User: The target is the nucleoid-associated protein Lsr2 from Actinomycetes.

Target sequence: MATVTRYEITDDIDGKPLDVDDLNVVDWSWRGVDYQFDTSTANLQRIESGRVPVSTLLTRSRRKGGRRQATTRRARSTAGVDTKQVREWARENGHDVSDRGRLPDHVVDAYLAR

Starting nanobody, numbered sequentially along the chain: QVQLVESGGGLVQPGGSLRLSCAASGFDFEDHNMNWVRQPPGKGLEWVSGIDGYGDNQTYADSVEGRFTIIRDNDKKMVYLQMTSLKTEDTAVYYCARESIYILGLRLYVTMVEGQGTQVTVSS

Predicted structure:
Amino acid sequence: MATVTRYEITDDIDGKPLDVDDLNVVDWSWRGVDYQFDTSTANLQRIESGRVPVSTLLTRSRRKGGRRQATTRRARSTAGVDTKQVREWARENGHDVSDRGRLPDHVVDAYLAR
Amino acid sequence: QVQLVESGGGLVQPGGSLRLSCAASGFDFEDHNMNWVRQPPGKGLEWVSGIDGYGDNQTYADSVEGRFTIIRDNDKKMVYLQMTSLKTEDTAVYYCARESIYILGLRLYVTMVEGQGTQVTVSS
């Protein structure tokens, strides 16, 4: 009888066993650092519906290689954007942006969604 | 339109207490994680505490754990920060921040919206 080896994969978000058939490997970035975690489809839905905060995602993620950046997060009830930080982020994440002029809307949207 | 209005800041002596409030409007409040961040004088923003949409999970920076408590009230669309045992290094402008998390394919995106802030000053 051949030996059957089972791999147990742990869901990074809740620490429970993760079915390999429901494995999602998720990439994300936060303040210039790239992260990755493994989780179930159910947990992806929990994350999007505000049931898992970013602080937990940071704790449960593994860091990928990359450069750390100090960022000033600017937000208000009437929105404003720090264009210097947006250009710096865009270059680090492979977006083609000019050194001057108005930032493309898709770049600003990607930055805000980072 | 998203609005976050912080209040409850003030001048307090070391060892004192304050309760900050944040009134939220213009979005589906319980679908968003909420945070407190602060900006000490002459420094960048520093994350303080976070709470998930239903209030089941609270997280704290090491520097405030055991002294600060984050609370949310989804019926009133309010976030609170109960601060005790205040220290001079807690002096900062405190901002309430809404998180949005969006997943497209296998990439996750985060955005933050912050209010105008409330000043907390801890001094002898």
């Amino acid at each position: 009888m051949a030996t059957v080896t089972r791999y147990e994969i742990t869901d990074d978000i809740d620490g429970k066993p993760l079915d390999v058939d429901d494995l999602n490997v998720v990439d994300w970035s936060w303040r210039g650092v790239d992260y990755q975690f493994d989780t179930s489809t159910a947990n992806l839905q929990r994350i999007e519906s505000g049931r898992v905060p970013v602080s937990t995602l940071l704790t449960r993620s593994r860091r990928k290689g990359g450069r750390r950046q100090a960022t000033t997060r600017r937000a208000r009830s009437t929105a404003g954007v720090d264009t210097k930080q947006v250009r710096e982020w865009a270059r680090e994440n492979g977006h083609d942006v000019s050194d001057r002029g108005r930032l493309p809307d898709h770049v600003v949207d990607a930055y805000l969604a980072r | 339109q998203v609005q976050l209005v912080e209040s409850g800041g003030g001048l307090v002596q070391p060892g004192g207490s304050l309760r900050l409030s944040c009134a939220a409007s213009g979005f589906d409040f319980e679908d968003h994680n909420m945070n407190w961040v602060r900006q000490p004088p002459g420094k960048g923003l520093e994350w303080v505490s976070g709470i998930d949409g239903y209030g089941d999970n609270q997280t704290y920076a090491d520097s405030v754990e055991g002294r600060f408590t984050i609370i949310r009230d989804n019926d009133k669309k309010m976030v609170y920060l109960q601060m005790t045992s205040l220290k001079t290094e807690d002096t900062a402008v405190y901002y309430c921040a809404r998180e949005s998390i969006y997943i497209l394919g296998l990439r996750l995106y985060v955005t933050m919206v912050e209010g105008q802030g409330t000043q907390v000053t801890v001094s002898s």

Reply: Every structure and outcome here comes from comparing computed models of the complex, not from measurement.

User: The binder's V110 rests against the target's W28, W30 and V54. Is the V110Y design worse at binding than the starting one?

Reply: Yes, it is predicted to be worse. Tyrosine keeps W30 and V54 but loses W28, and the binder shifts, breaking its G53 backbone hydrogen bond to target G50. The ring is probably too bulky here. The start remains the working design.

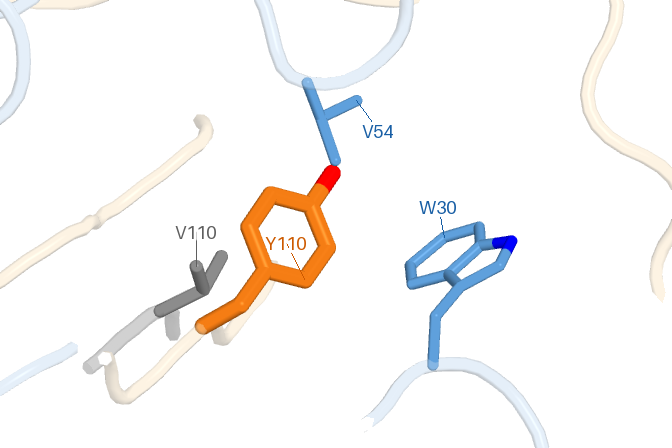
V110Y beside target W30 and V54, with the old side chain gray, the new one orange and target residues blue. The close-ups each come from a single predicted structure, whose polar contacts are dashed; the description keeps to bonds found in a majority of the models.

User: Binder Y109 has no consistent contact. Suppose someone swaps in Y109E. Is that an upgrade?

Reply: No, a large predicted downgrade, with no reliable placement on the target. The old contacts don't explain it.

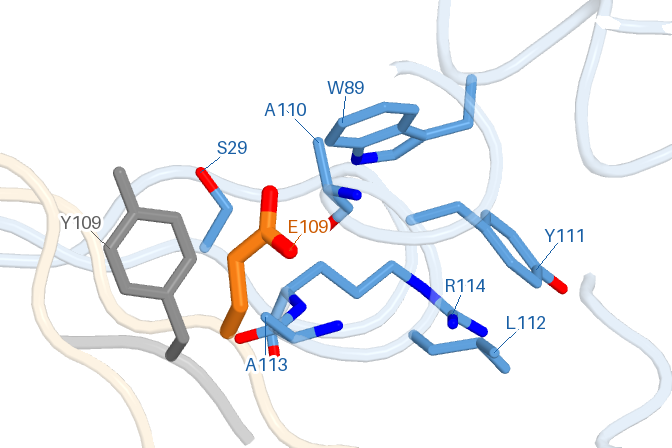
Y109E with target S29, W89 and L112.

User: With V110D replacing the valine that meets target W28, W30 and V54, is the design going to bind worse?

Reply: Yes, far worse in the prediction, and no clear binding mode emerges. Burying a charge among those nonpolar side chains is probably costly.

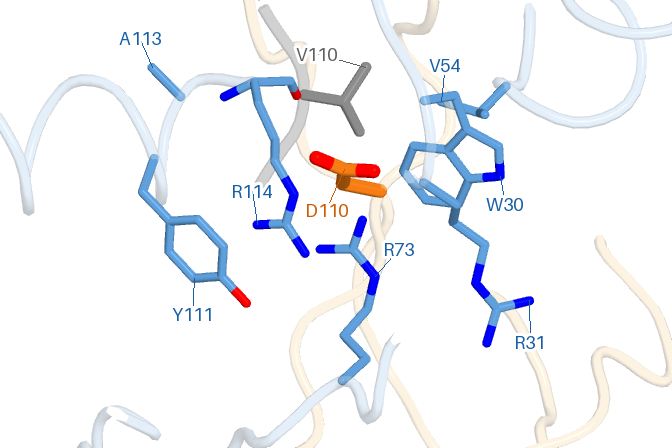
V110D with target W30, R31 and V54.

User: Is V110E, in that same nonpolar patch, worse than the working design?

Reply: Yes, predicted binding is far worse, again without a dependable complex. A longer reach apparently doesn't make the charge acceptable.

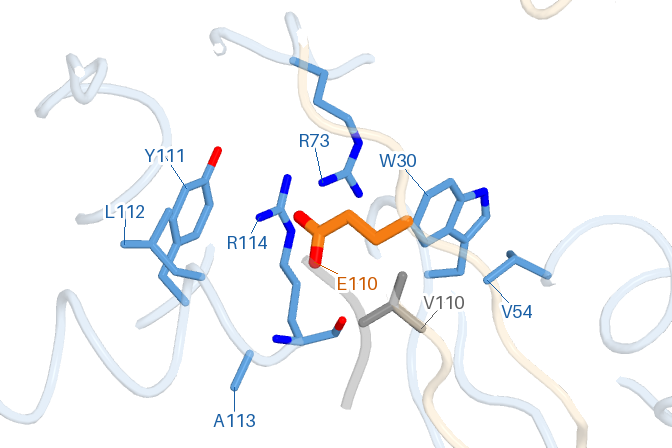
V110E with target W30 and V54.

User: Binder T59 hydrogen-bonds to target S55, I103 lies against target L44, I47 and E48, and L108 meets target W28, F37 and L57. Would T59V+I103R+L108K be an upgrade?

Reply: No, a steep predicted downgrade, leaving the binder's position uncertain. Charging two hydrophobic contacts is a plausible cause, though no mutation is isolated.

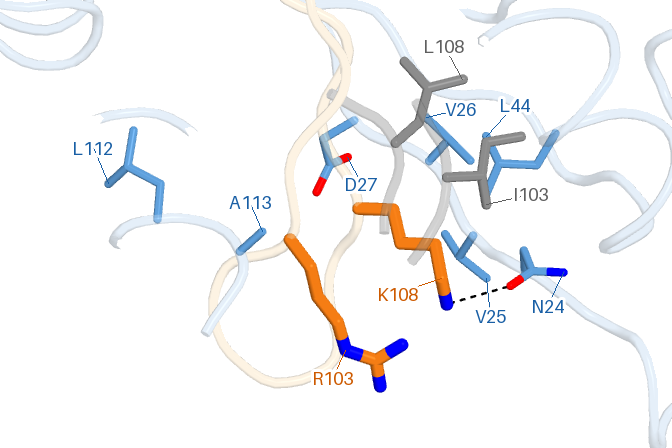
L108K and I103R with target V26, D27 and L44.

User: Binder D31 forms a salt bridge with target R51, binder Y54 touches and hydrogen-bonds to that arginine, and T59 bonds to target S55. Is D31R+Y54N+T59I going to bind worse?

Reply: Yes, it is expected to. In a shifted pose, R31 only grazes target S49 and G50, N54 has no stable partner, and I59 touches S55 without the hydrogen bond. Binder E30 also loses its backbone bond to R51. Together, these losses probably outweigh a new contact between binder L104 and target T83.

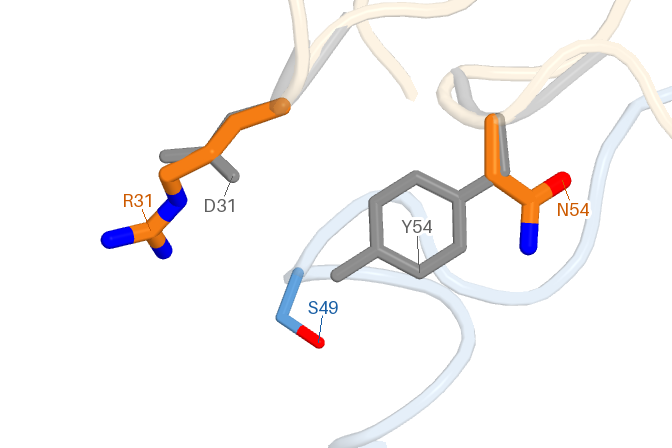
D31R and Y54N with target S49.

User: Binder E99 touches target P53 and V54 and bonds to the V54 backbone, while D31 and T59 hold target R51 and S55. Is D31Y+T59H+E99F worse than the working design?

Reply: Yes, it is modelled as far worse, with no convincing docked arrangement. Phenylalanine cannot replace the glutamate's hydrogen bond and may crowd the site, but the other mutations could share the blame.

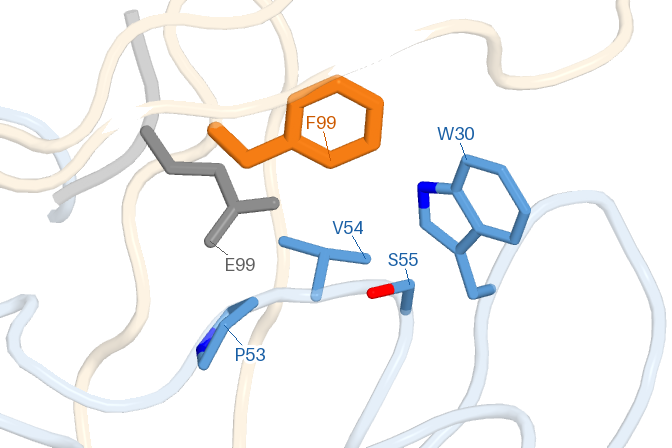
E99F with target W30, P53, V54 and S55.

User: Suppose Y109T replaces the binder tyrosine that lacks a regular partner. Is that an upgrade?

Reply: No, a predicted downgrade. Threonine reaches target L112, but the binder moves and its E30 and D31 lose their bonds to target R51. The tyrosine may support the binding loop's shape indirectly.

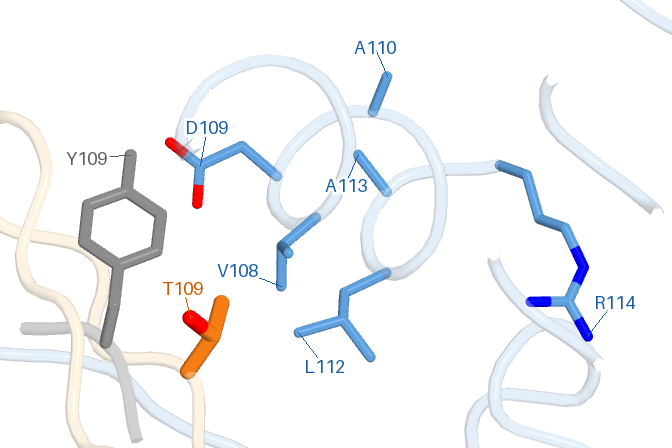
Y109T with target D109, L112 and A113.

User: Binder I101 sits against target I47 and V54. Is I101L going to bind worse?

Reply: No, about equally, by prediction. Leucine keeps both contacts and adds target L57, while binder L108 loses target F37 and L57. That looks like an even trade, and I101 stays.

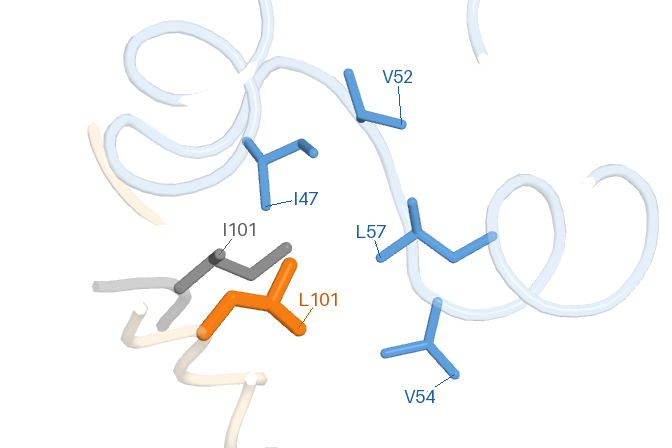
I101L with target I47, V54 and L57.

User: Binder N33 touches target G50 and P53 and hydrogen-bonds to the target's V52 backbone. Is N33Y worse than the working design?

Reply: No, predicted binding is equivalent. Tyrosine retains only P53, and the shifted binder loses some links to target R51 and S55. The contacts don't show why this is tolerated. N33 stays.

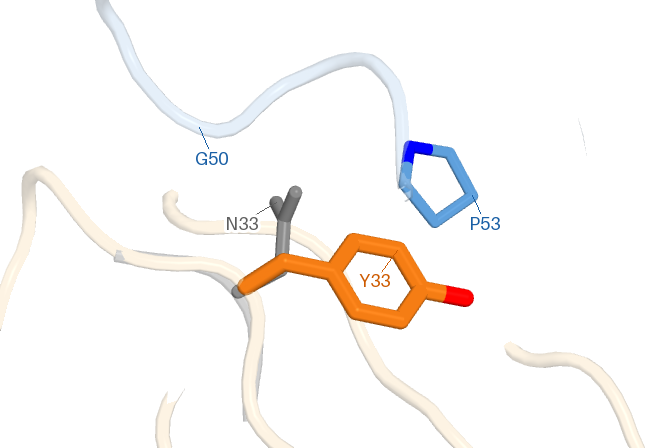
N33Y with target G50 and P53.

User: Binder N33 meets target G50, V52 and P53, whereas Y109 and T111 have no lasting contacts. Would N33E+Y109F+T111I be an upgrade?

Reply: No, a large computed downgrade, with no trustworthy pose. Glutamate may be poorly suited to lie against the target's backbone, but the three effects can't be separated here.

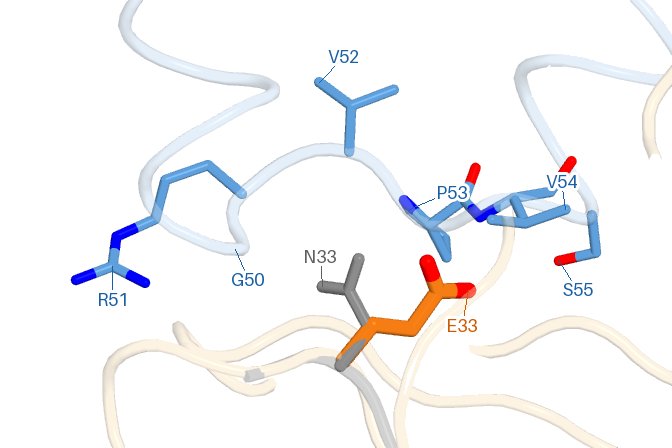
N33E with target G50, V52 and P53.

User: Binder M112 leans on target W30. If it changes along with the same N33 and T111, is N33I+T111Q+M112D going to bind worse?

Reply: Yes, far worse in the prediction, which finds no settled placement. Losing asparagine's hydrogen bond and putting a charge beside the tryptophan could both contribute.

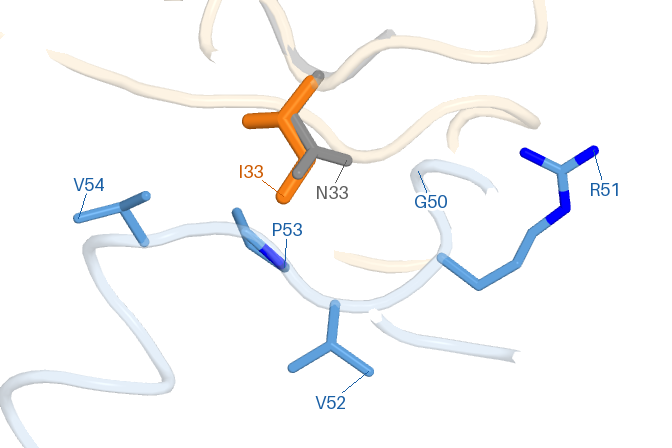
N33I with target G50, V52 and P53.

User: Back at the binder isoleucine touching target I47 and V54, is I101M worse than the working design?

Reply: No, it is predicted to be equivalent. Methionine adds target P53 and L57, but the pose moves and binder W47, L108 and V110 each lose a contact. The position seems to accept several nonpolar shapes without benefit, so I101 remains.

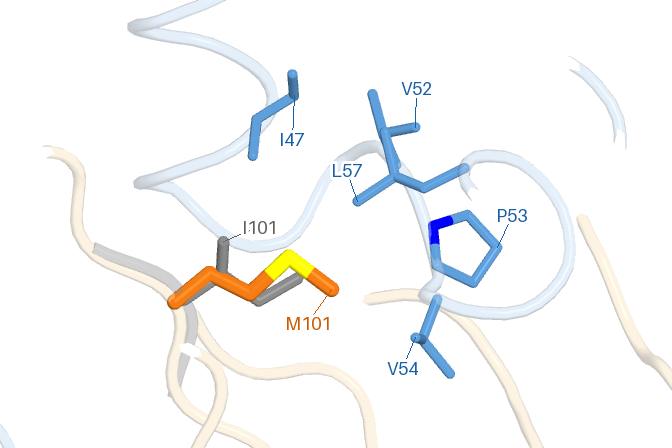
I101M with target I47, P53, V54 and L57.

User: Suppose D31S replaces the binder aspartate that pairs with target R51. Is that an upgrade?

Reply: Yes, a predicted upgrade, and it joins the working design. The pose adjusts, with serine just brushing target S49, G50 and R51. The contacts offer no clear reason, though a salt bridge doesn't always repay the cost of pulling its charges out of water.

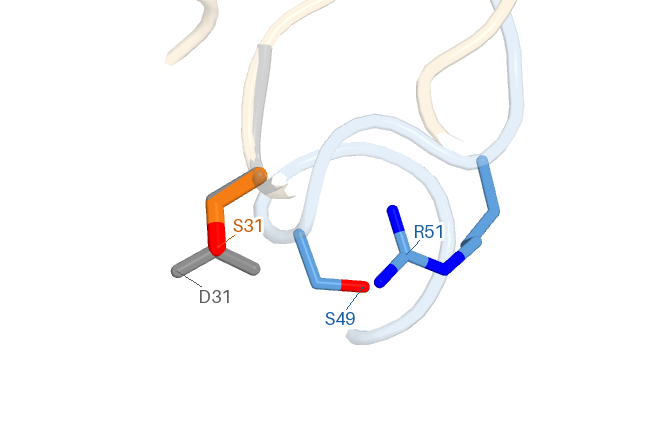
D31S with target S49 and R51.

User: Binder Y54 lies against target R51 and hydrogen-bonds to it. Is adding Y54D going to make binding worse?

Reply: Yes, modelled binding is worse, even though aspartate still touches R51 and forms a salt bridge. In this setting, the broad ring may suit the arginine's flat end better. The working design keeps Y54.

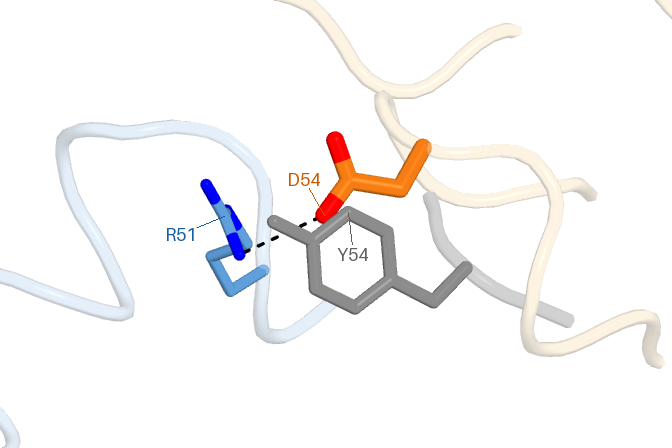
Y54D with target R51.

User: Is N33E alone, replacing the binder asparagine bonded to the target's V52 backbone, worse than the working design?

Reply: Yes, it is predicted to be far worse, with no well-defined complex. Since the larger tyrosine is tolerated, charge is a likelier problem than size.

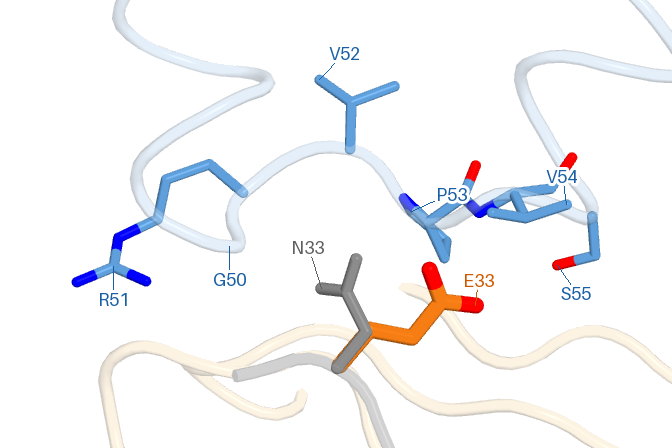
N33E with target G50, R51, V52 and P53.

User: Binder N57 only skims target R51. Would swapping in N57I be an upgrade?

Reply: Yes, a large predicted upgrade. The binder repositions and isoleucine settles against target P53, probably turning an underused polar position into useful hydrophobic packing. The working design now carries D31S+N57I.

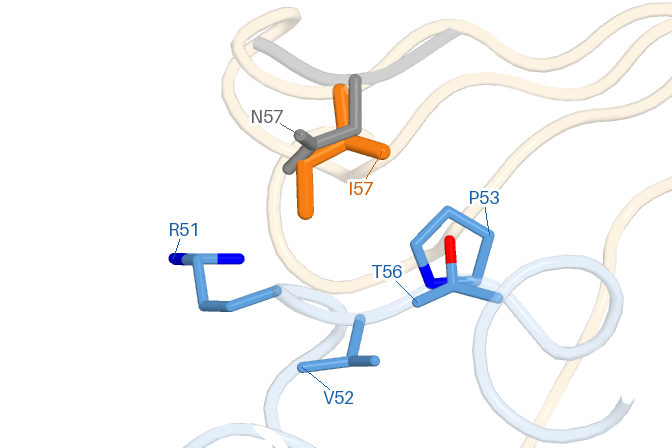
N57I with target R51, P53 and T56.

User: Binder D52 touches target R51 and P53, and binder Y54 engages R51. Binder L106 touches target N24 and pairs with target D27 through the backbone. Is D52A+Y54D+L106N going to bind worse?

Reply: No, it is predicted to bind better, and all three are kept. A52 retains both contacts, D54 forms a salt bridge with R51, and N106 keeps the backbone bond while losing N24. Binder E99 also regains contact with target P53. Y54D alone is unfavorable, so context matters: removing the nearby D52 charge may make D54 more useful, or the other mutations may simply outweigh its cost.

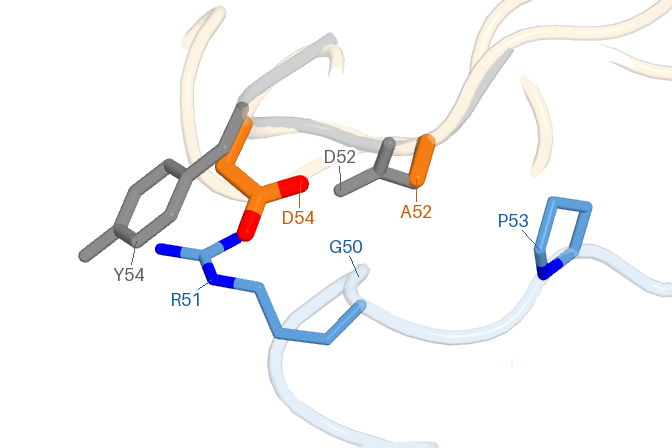
D52A and Y54D with target G50, R51 and P53.

User: Which design is best overall?

Reply: D31S+D52A+Y54D+N57I+L106N, which has a confidently modelled interface and is predicted to bind far better than the start.

Its sequence: QVQLVESGGGLVQPGGSLRLSCAASGFDFESHNMNWVRQPPGKGLEWVSGIAGDGDIQTYADSVEGRFTIIRDNDKKMVYLQMTSLKTEDTAVYYCARESIYILGNRLYVTMVEGQGTQVTVSS

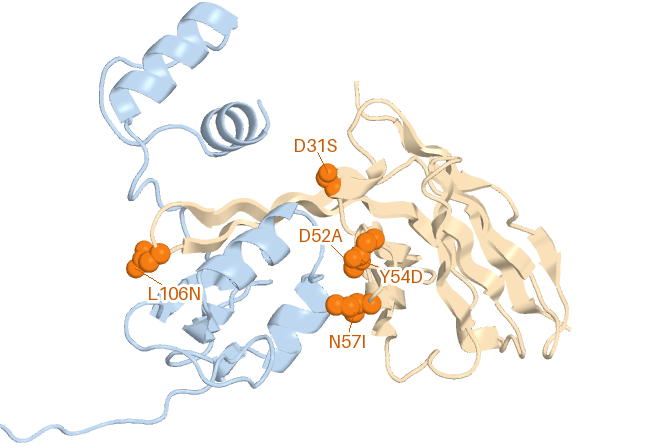
The whole final complex, with the target pale blue, the binder pale orange and side chains that differ from the start as orange spheres.

User: What does this target want from a binder?

Reply: The predictions favor nonpolar side chains over its hydrophobic surface. Binder I101 and I103 cover target L44, I47 and V54, while binder L108 and V110 cover target W28, W30, F37 and L57. Position 101 also accepts leucine or methionine, but 110 does best with compact valine. Isoleucine at binder 57, against target P53, gives the largest single gain.

Hydrogen bonds surround that packing. Binder N33 and E99 reach the backbone of target V52 and V54, binder T59 bonds to target S55, and the backbone at binder 106 and 108 pairs with target D27. Near target R51, the favored binder combination is small, neutral residues at 31 and 52 with aspartate at 54, seen together with N106.

The predictions argue against acidic residues at binder 33, 109 and 110, tyrosine at 110, and Y54D on its own. Charges at 103, 108 and 112 are suspect, though tested only in combinations. They also favor keeping binder Y109: it looks idle at first, yet replacing it with glutamate or threonine hurts, and in the final model it rests on target R76 and bonds to the S77 backbone.